# Side-chain swaps in a minibinder against a TrfB domain protein

The binder covers one side of a long helix near the target's C-terminus, where leucines and alanines lie among charged side chains, along with the tail beyond it and a neighbouring patch from earlier in the chain. The target is a TrfB transcriptional repressor protein domain-containing protein from Acetobacteraceae, possibly just one domain of it.

Target sequence: MLWSIPSKGTKQPVRSEPVMNDTIIEEYASLVSQTVESRRRGRSLKAAIYEASRILGLTERRVRACLYREIRSVKVPEWLDVRARFASHLEAEARRHAAEADLLRARIEALRNEAA

The binder has 74 residues and forms two helices.

Starting binder sequence: MEEMIKELKEEKKRIKETLVELLKMYDYYDKYGKSERDKRKKEEAVRLYNEFLPLYYEYIEKIKENEPFLRMMQ

Co-folded model of the target and the binder:
């Protein structure tokens, strides 16, 4: 009976298992470090770490561990959540830059049409 | 993430087109501008170019930093 066999569908790895792949660990740490750097302007490192921890939903200790490349593994749920939060952060930055570009383009049109 | 990078690339392209437009405006007023207003328009095109250029580089860096991340997750 075919539909009763949950065979190789032993699904994916347990979601809570740590990922120890060096490439994934470096991407994770890089993503966290980029978030800290985005908050460094005009601020102390400590303040930037605090803000990055709030943006990414991580403890400050975990953020610091990423900065100093002390991370040896990342749990899958943590990795997915941080990715999602980082994507939202990057999108918000992109929206602010796009709005600035739109304002500058309006100035170009005014320049072209300047009569006075 | 994938859609976001596509949007960044589209906006980068639009910013590059705007920079080219500003260079054309500068050239036009430099060659054919006679009035003080035309001279001011030339100078303003330079100012606008200098304001847009950093924004263009910001988009380049964001794309560069995040494109390898997407490939890793593919």
């Amino acid at each position: 009976m075919l539909w009763s066999i949950p065979s190789k569908g032993t699904k994916q790895p347990v979601r809570s298992e740590p990922v120890m792949n060096d490439t994934i660990i470096e991407e994770y740490a890089s993503l966290v470090s980029q978030t800290v750097e985005s908050r460094r302007r005009g601020r102390s490192l400590k303040a930037a770490i605090y803000e990055a921890s709030r943006i990414l939903g991580l403890t400050e200790r975990r953020v610091r561990a990423c900065l100093y490349r002390e991370i040896r593994s990342v749990k899958v749920p943590e990795w997915l959540d941080v990715r999602a939060r980082f994507a939202s952060h990057l999108e918000a930055e992109a929206r602010r830059h796009a709005a600035e570009a739109d304002l500058l383009r309006a100035r170009i049109e005014a320049l072209r049409n300047e009569a006075a | 993430m994938e859609e976001m990078i596509k949007e960044l690339k589209e906006e980068k392209k639009r910013i590059k087109e705007t920079l080219v437009e500003l260079l054309k405006m500068y050239d036009y007023y430099d060659k054919y501008g006679k009035s003080e207003r035309d001279k001011r328009k030339k100078e303003e095109a330079v100012r606008l170019y200098n304001e847009f250029l950093p924004l263009y580089y910001e988009y380049i860096e964001k794309i560069k930093e995040n494109e390898p991340f997407l490939r890793m997750m593919q």

All structures here are computed, so every effect on binding is a prediction rather than a measurement. Each mutant makes one swap in the template, meaning the best design so far, and is compared with it.

## 1. L23A

Binder L23, in the first helix, has no lasting contact with the target. Assuming the binder acquires L23A, the complex is predicted to be less stable.

The mutant cannot be placed reliably on the target. Direct contacts do not explain this, though the leucine may help support the binder's fold in this sequence. The starting design remains the template.

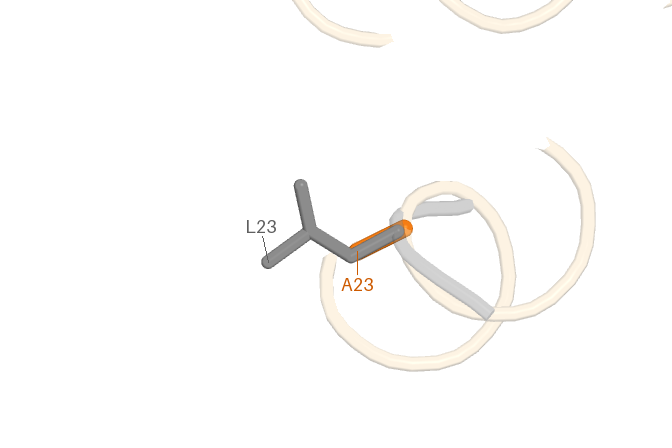
L23A laid onto the template's pose, with the old side chain gray and the new one orange; target residues, blue in close-ups, are too distant to appear here. The close-ups each come from a single predicted structure, whose polar contacts are dashed; the text follows the consensus of the predictions, so the two can differ.

## 2. M25E

Binder M25, in the first helix, rests against target L111 and R112. With M25E, the binder is expected to hold the target less firmly.

No dependable binding arrangement emerges. Glutamate could in principle pair with R112, but a charge probably suits the nonpolar surface of L111 poorly. The template keeps methionine.

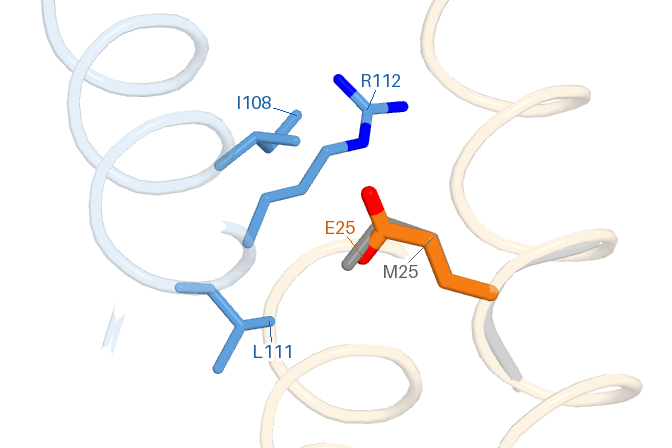
M25E laid onto the template's pose, beside target I108, L111 and R112.

## 3. V46K

Binder V46 sits in the second helix and makes no consistent contact with the target. There is reason to expect that V46K makes binding stronger.

The lysine does not engage the target either. Elsewhere, binder R40 gains a salt bridge to target E114, and binder T18 loses its hydrogen bond to target R105. The benefit seems indirect, perhaps because lysine favors a helix more than the β-branched valine does. This mutant becomes the template.

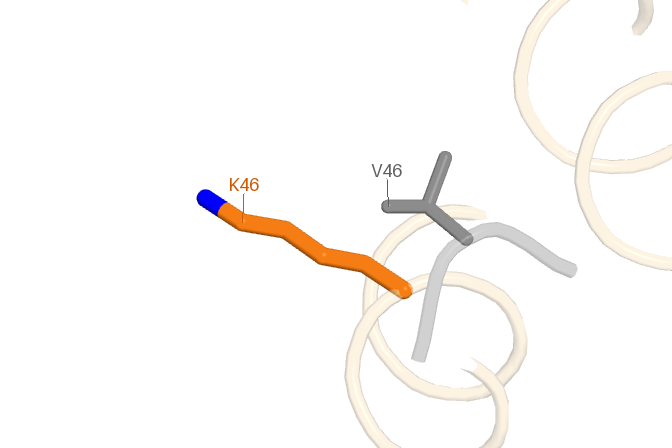
V46K, with no target residue near enough to draw.

## 4. R40K

Binder R40, in the second helix, now forms a salt bridge with target E114. When R40K is introduced into the template, predicted binding declines.

The mutant's position on the target is uncertain. Since lysine keeps the positive charge, arginine's longer reach and broader hydrogen-bonding group may be what matters. R40 stays.

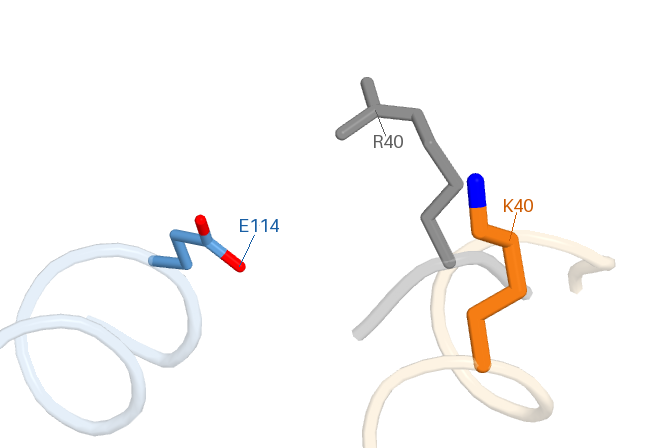
R40K and target E114.

## 5. M25R

This swap puts arginine in place of binder M25, which lies against target L111 and R112. If you make M25R in this binder, predicted binding goes down sharply.

The model finds no convincing complex. A likely reason is that arginine brings charge to a hydrophobic contact while also repelling R112. The swap is dropped.

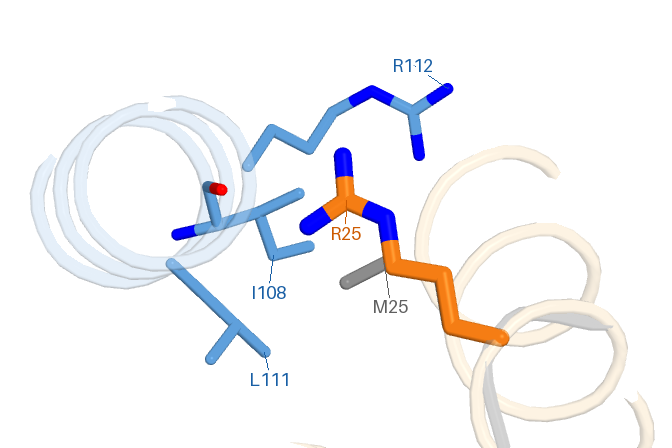
M25R overlaid on the template's pose, with target I108, L111 and R112.

## 6. M25Q

Here glutamine, uncharged and similar in length, replaces binder M25 at its contact with target L111 and R112. Assuming the binder acquires M25Q, the complex is expected to be far less stable.

Again the binding arrangement is unresolved. Acidic, basic and neutral polar replacements all fall short, which suggests that methionine's hydrophobicity is the important property. The template is unchanged.

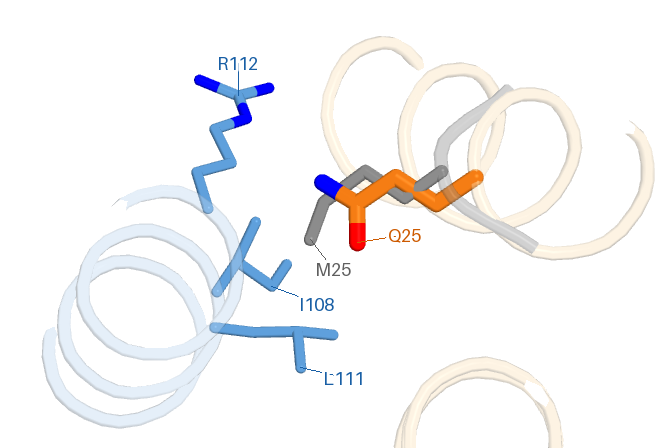
M25Q next to target I108, L111 and R112.

## 7. E44K

Binder E44, in the second helix, forms a salt bridge with target R107 and leans on L111. With E44K, the binder is predicted to hold the target much less firmly.

No trustworthy placement results. Reversing the charge presumably turns attraction to R107 into repulsion, beside a stretch of target helix rich in arginine. E44 is retained.

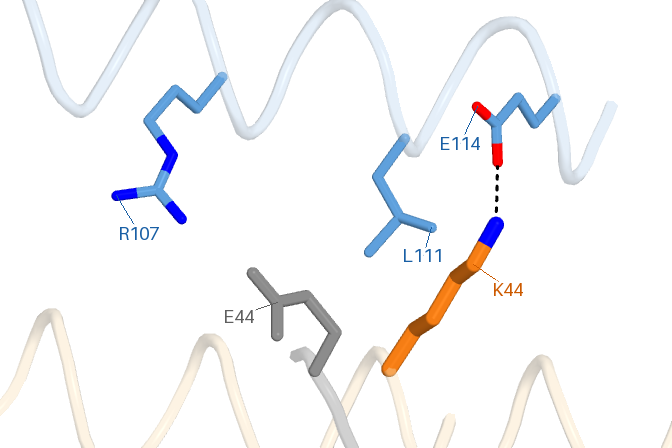
E44K with target R107, L111 and E114.

## 8. M4Y

Binder M4, early in the first helix, touches target L90 and E91. There is reason to expect that M4Y makes binding neither much stronger nor much weaker.

The tyrosine lies against target L90 and A94. Binder F69 gains contact with target S30, while binder R37 loses its hydrogen bond to the backbone of target A115 and binder M72 leaves target W79. One set of contacts seems to be traded for a comparable one. The swap is not carried forward.

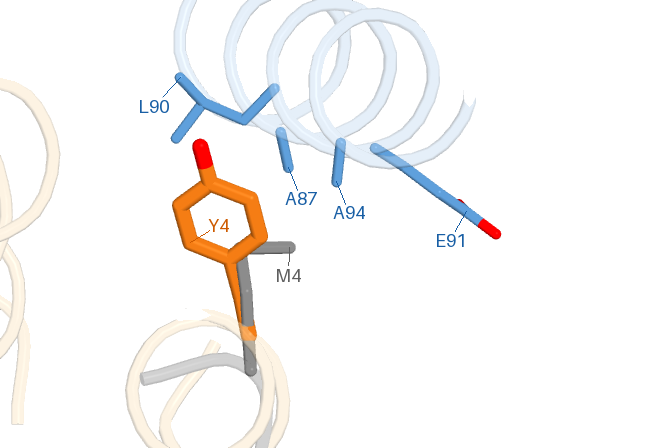
M4Y among target A87, L90, E91 and A94.

## 9. F52R

Binder F52, midway along the second helix, sits against target L104. When F52R is introduced into the template, modelled binding declines steeply.

The mutant has no well-defined place on the target. Arginine probably fits badly because it removes an aromatic surface and puts a charge in the nonpolar middle of the interface. F52 stays.

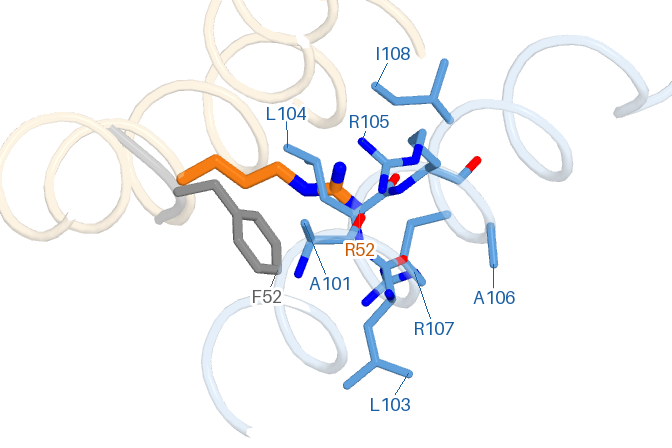
F52R laid onto the template's pose, with target residues including A101, L104, R105, R107 and I108.

## 10. K62Y

Binder K62, in the second helix, makes a salt bridge with target E93 and touches H97. If you make K62Y in this binder, predicted binding stays about where it is.

The tyrosine contacts target E93 and H97 and hydrogen-bonds to the backbone of L90. Binder N66 gains a hydrogen bond to target Q34, and binder F69 reaches target S30 and Q34, but binder L55 and M72 lose touch with target H97 and W79, respectively. The gains may simply offset these losses and the missing salt bridge. The template keeps K62.

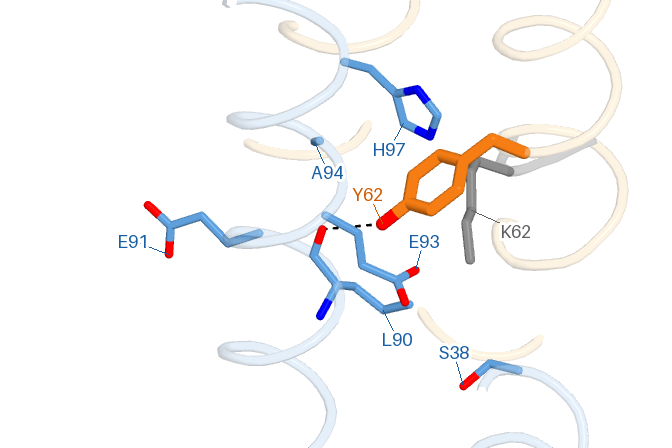
K62Y with target S38, L90, E91, E93, A94 and H97.

## 11. T18W

Binder T18, in the first helix, only grazes target R105 and I108. Assuming the binder acquires T18W, the computed complex is about as stable as before.

Tryptophan spreads over target A101, L104, R105 and I108, and binder F52 picks up target L103. Binder E11 loses its salt bridge to target R105, although binder R14 also moves clear of that like charge. Binder Y59 loses its hydrogen bond to the backbone of target A98. The added packing appears to come at the expense of polar contacts, and the swap is not kept.

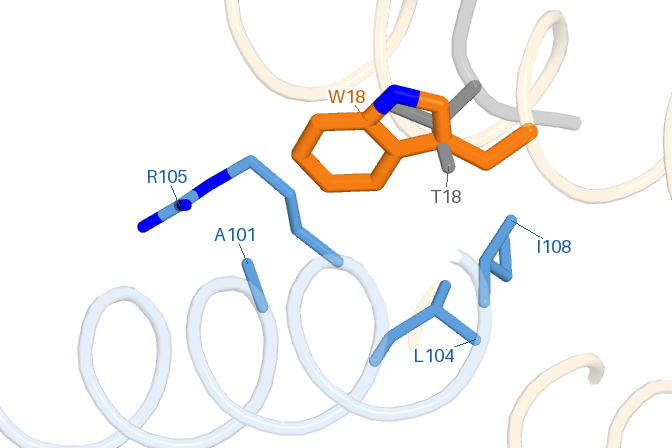
T18W against target A101, L104, R105 and I108.

## 12. Q74E

Binder Q74, the last residue, lies beyond the second helix and brushes target R83. With Q74E, the binder is predicted to hold the target about as firmly.

The glutamate forms no persistent contact. A chain end may be too mobile to sustain a salt bridge with R83. The template stays as it is.

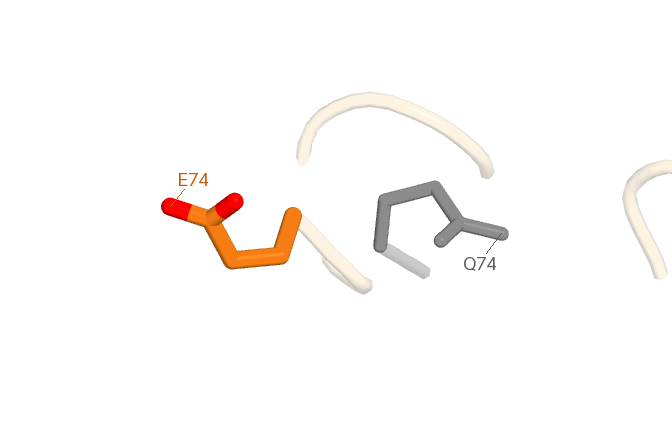
Q74E, with no target residue in drawing range.

## 13. P68K

Binder P68, late in the second helix, has no regular contact with the target. There is reason to expect that P68K makes binding much stronger.

The lysine hydrogen-bonds to target S30 and lies against Q34. Binder E21 gains contact with target I108, binder E58 meets target R41, and binder Y59 hydrogen-bonds to the backbone of target H97, while binder M72 loses target W79. Proline lacks the backbone NH needed for helical hydrogen bonding, so its removal may steady the helix. This mutant cannot separate that effect from lysine's own contacts. It becomes the template, carrying V46K and P68K.

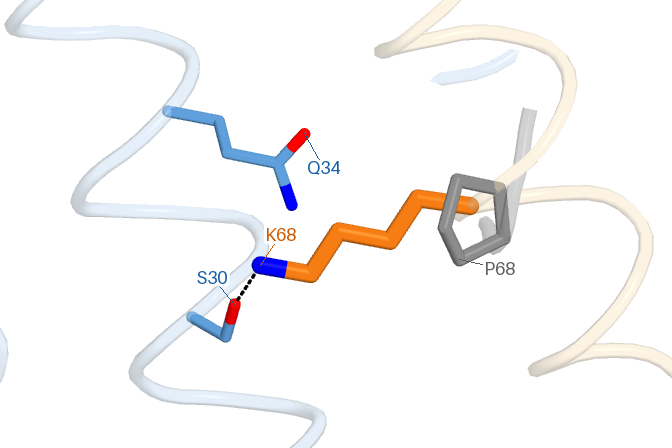
P68K beside target S30 and Q34.

## 14. M72A

Binder M72, near the end of the second helix, rests on target E27 and L31. When M72A is introduced into the template, predicted binding declines.

Alanine reaches only E27. Binder F69 gains contact with target R83, but binder K68 loses target Q34. A methyl group is probably too short to cover L31 as methionine does. M72 is kept.

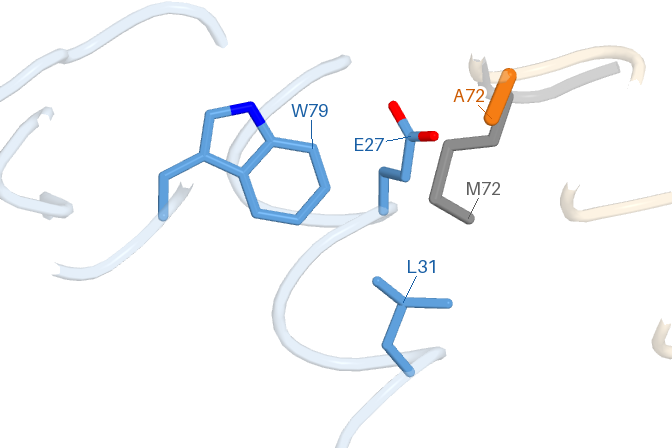
M72A with target E27, L31 and W79.

## 15. L23A

Binder L23 still has no lasting target contact, but the template now includes K46 and K68. If you make L23A in this binder, predicted binding essentially stays put.

Alanine also stays off the target, and binder M72 regains target W79. The same swap is unfavorable in the starting design, so the intervening swaps may have made the complex more tolerant of it. The template retains L23.

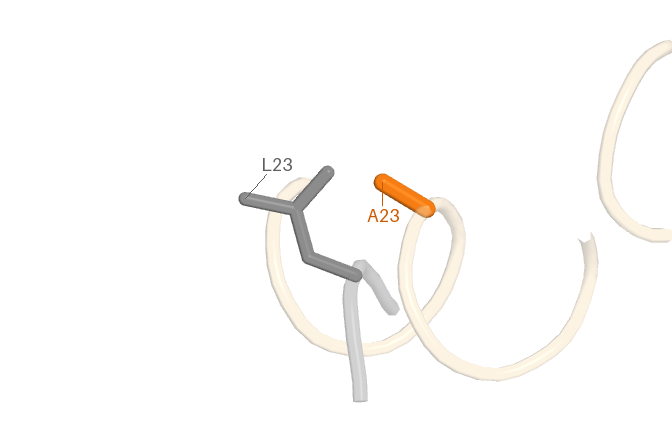
L23A, with no target residue close enough to show.

## 16. E58Q

Binder E58, in the second helix, lies against target R41 and H97, with a salt bridge to the former and a hydrogen bond to the latter. It is also near the like charge of target E100. Assuming the binder acquires E58Q, the complex is expected to be about as stable as before.

Glutamine keeps the H97 interactions but not those with R41. Binder L48 and F52 gain contact with target I108 as binder E21 loses it, and binder M72 touches target W79. Relief from repulsion by E100 plausibly balances the lost salt bridge. E58 stays.

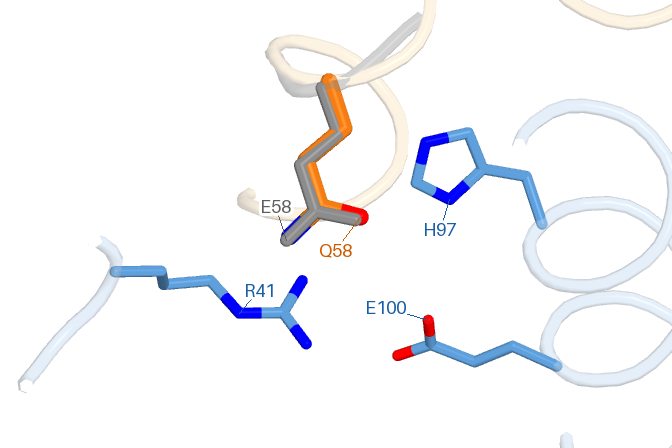
E58Q among target R41, H97 and E100.

## 17. T18G

In the current template, binder T18 touches target I108. With T18G, the modelled binder holds the target about as firmly.

Glycine only skims I108, and binder E11 comes near the like charge of target D102. With both tryptophan and glycine tolerated, this side chain seems to contribute little on balance. The template keeps threonine.

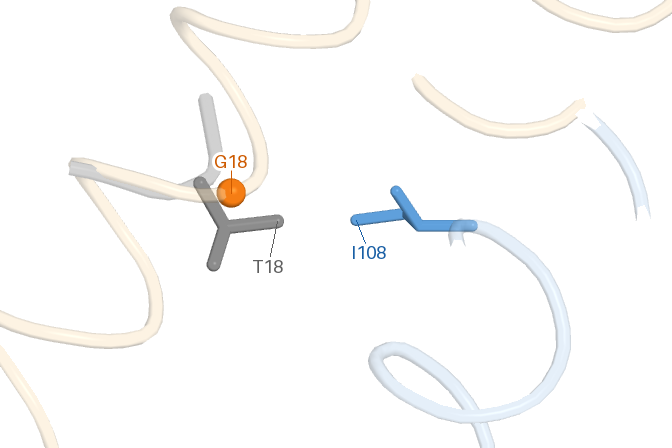
T18G and target I108.

## 18. Y59S

Binder Y59, in the second helix, lies against target H97 and hydrogen-bonds to the backbone of H97 and A98. There is reason to expect that Y59S makes binding stronger.

Serine hydrogen-bonds to H97, and binder M4 and L8 now reach target A94. Binder E21 and K62 lose contact with target I108 and H97, respectively, and binder E58 replaces E65 near the like charge of target E93. Removing the bulky ring may let the first helix settle closer to the target. This mutant becomes the template.

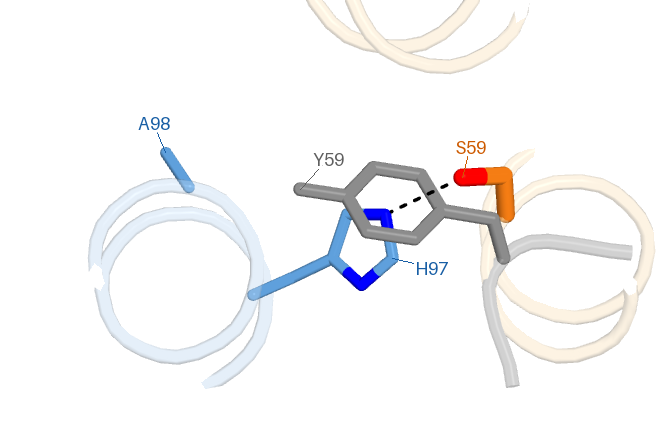
Y59S with target H97 and A98.

## The best design

The best design combines V46K, P68K and Y59S, and its predicted binding is far better than that of the start. Its interface is modelled with confidence.

Final binder sequence: MEEMIKELKEEKKRIKETLVELLKMYDYYDKYGKSERDKRKKEEAKRLYNEFLPLYYESIEKIKENEKFLRMMQ

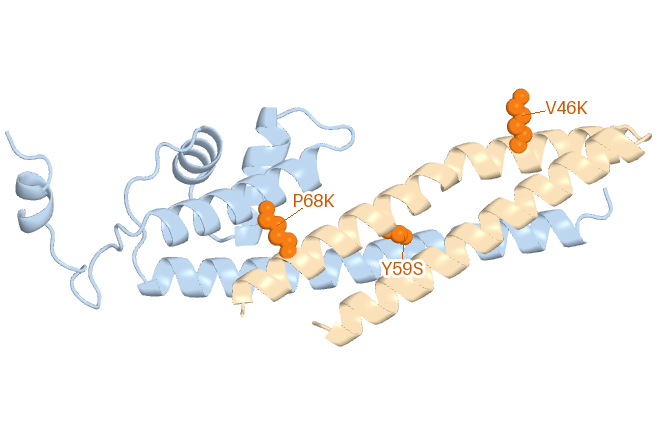
The whole final complex, with the target pale blue, the binder pale orange and the side chains changed by V46K, Y59S and P68K as orange spheres.

## What this target wants from a binder

The predictions favor substantial hydrophobic side chains over the target's leucines: binder M25 on L111, F52 on L104 and M72 on L31. Alongside these they favor matched charges, with binder E44 facing target R107 and arginine rather than lysine at binder position 40 facing target E114.

They also favor serine over tyrosine at binder position 59, beside target H97, and lysine over proline at 68, beside target S30. Lysine at 46 appears to help without touching the target. Binder positions 4, 18, 58, 62 and 74 tolerate the swaps tried, while tolerance at 23 depends on the rest of the sequence.

The predictions argue against polar or charged side chains at binder position 25, positive charge at 44 or 52, and shortening M72 to alanine.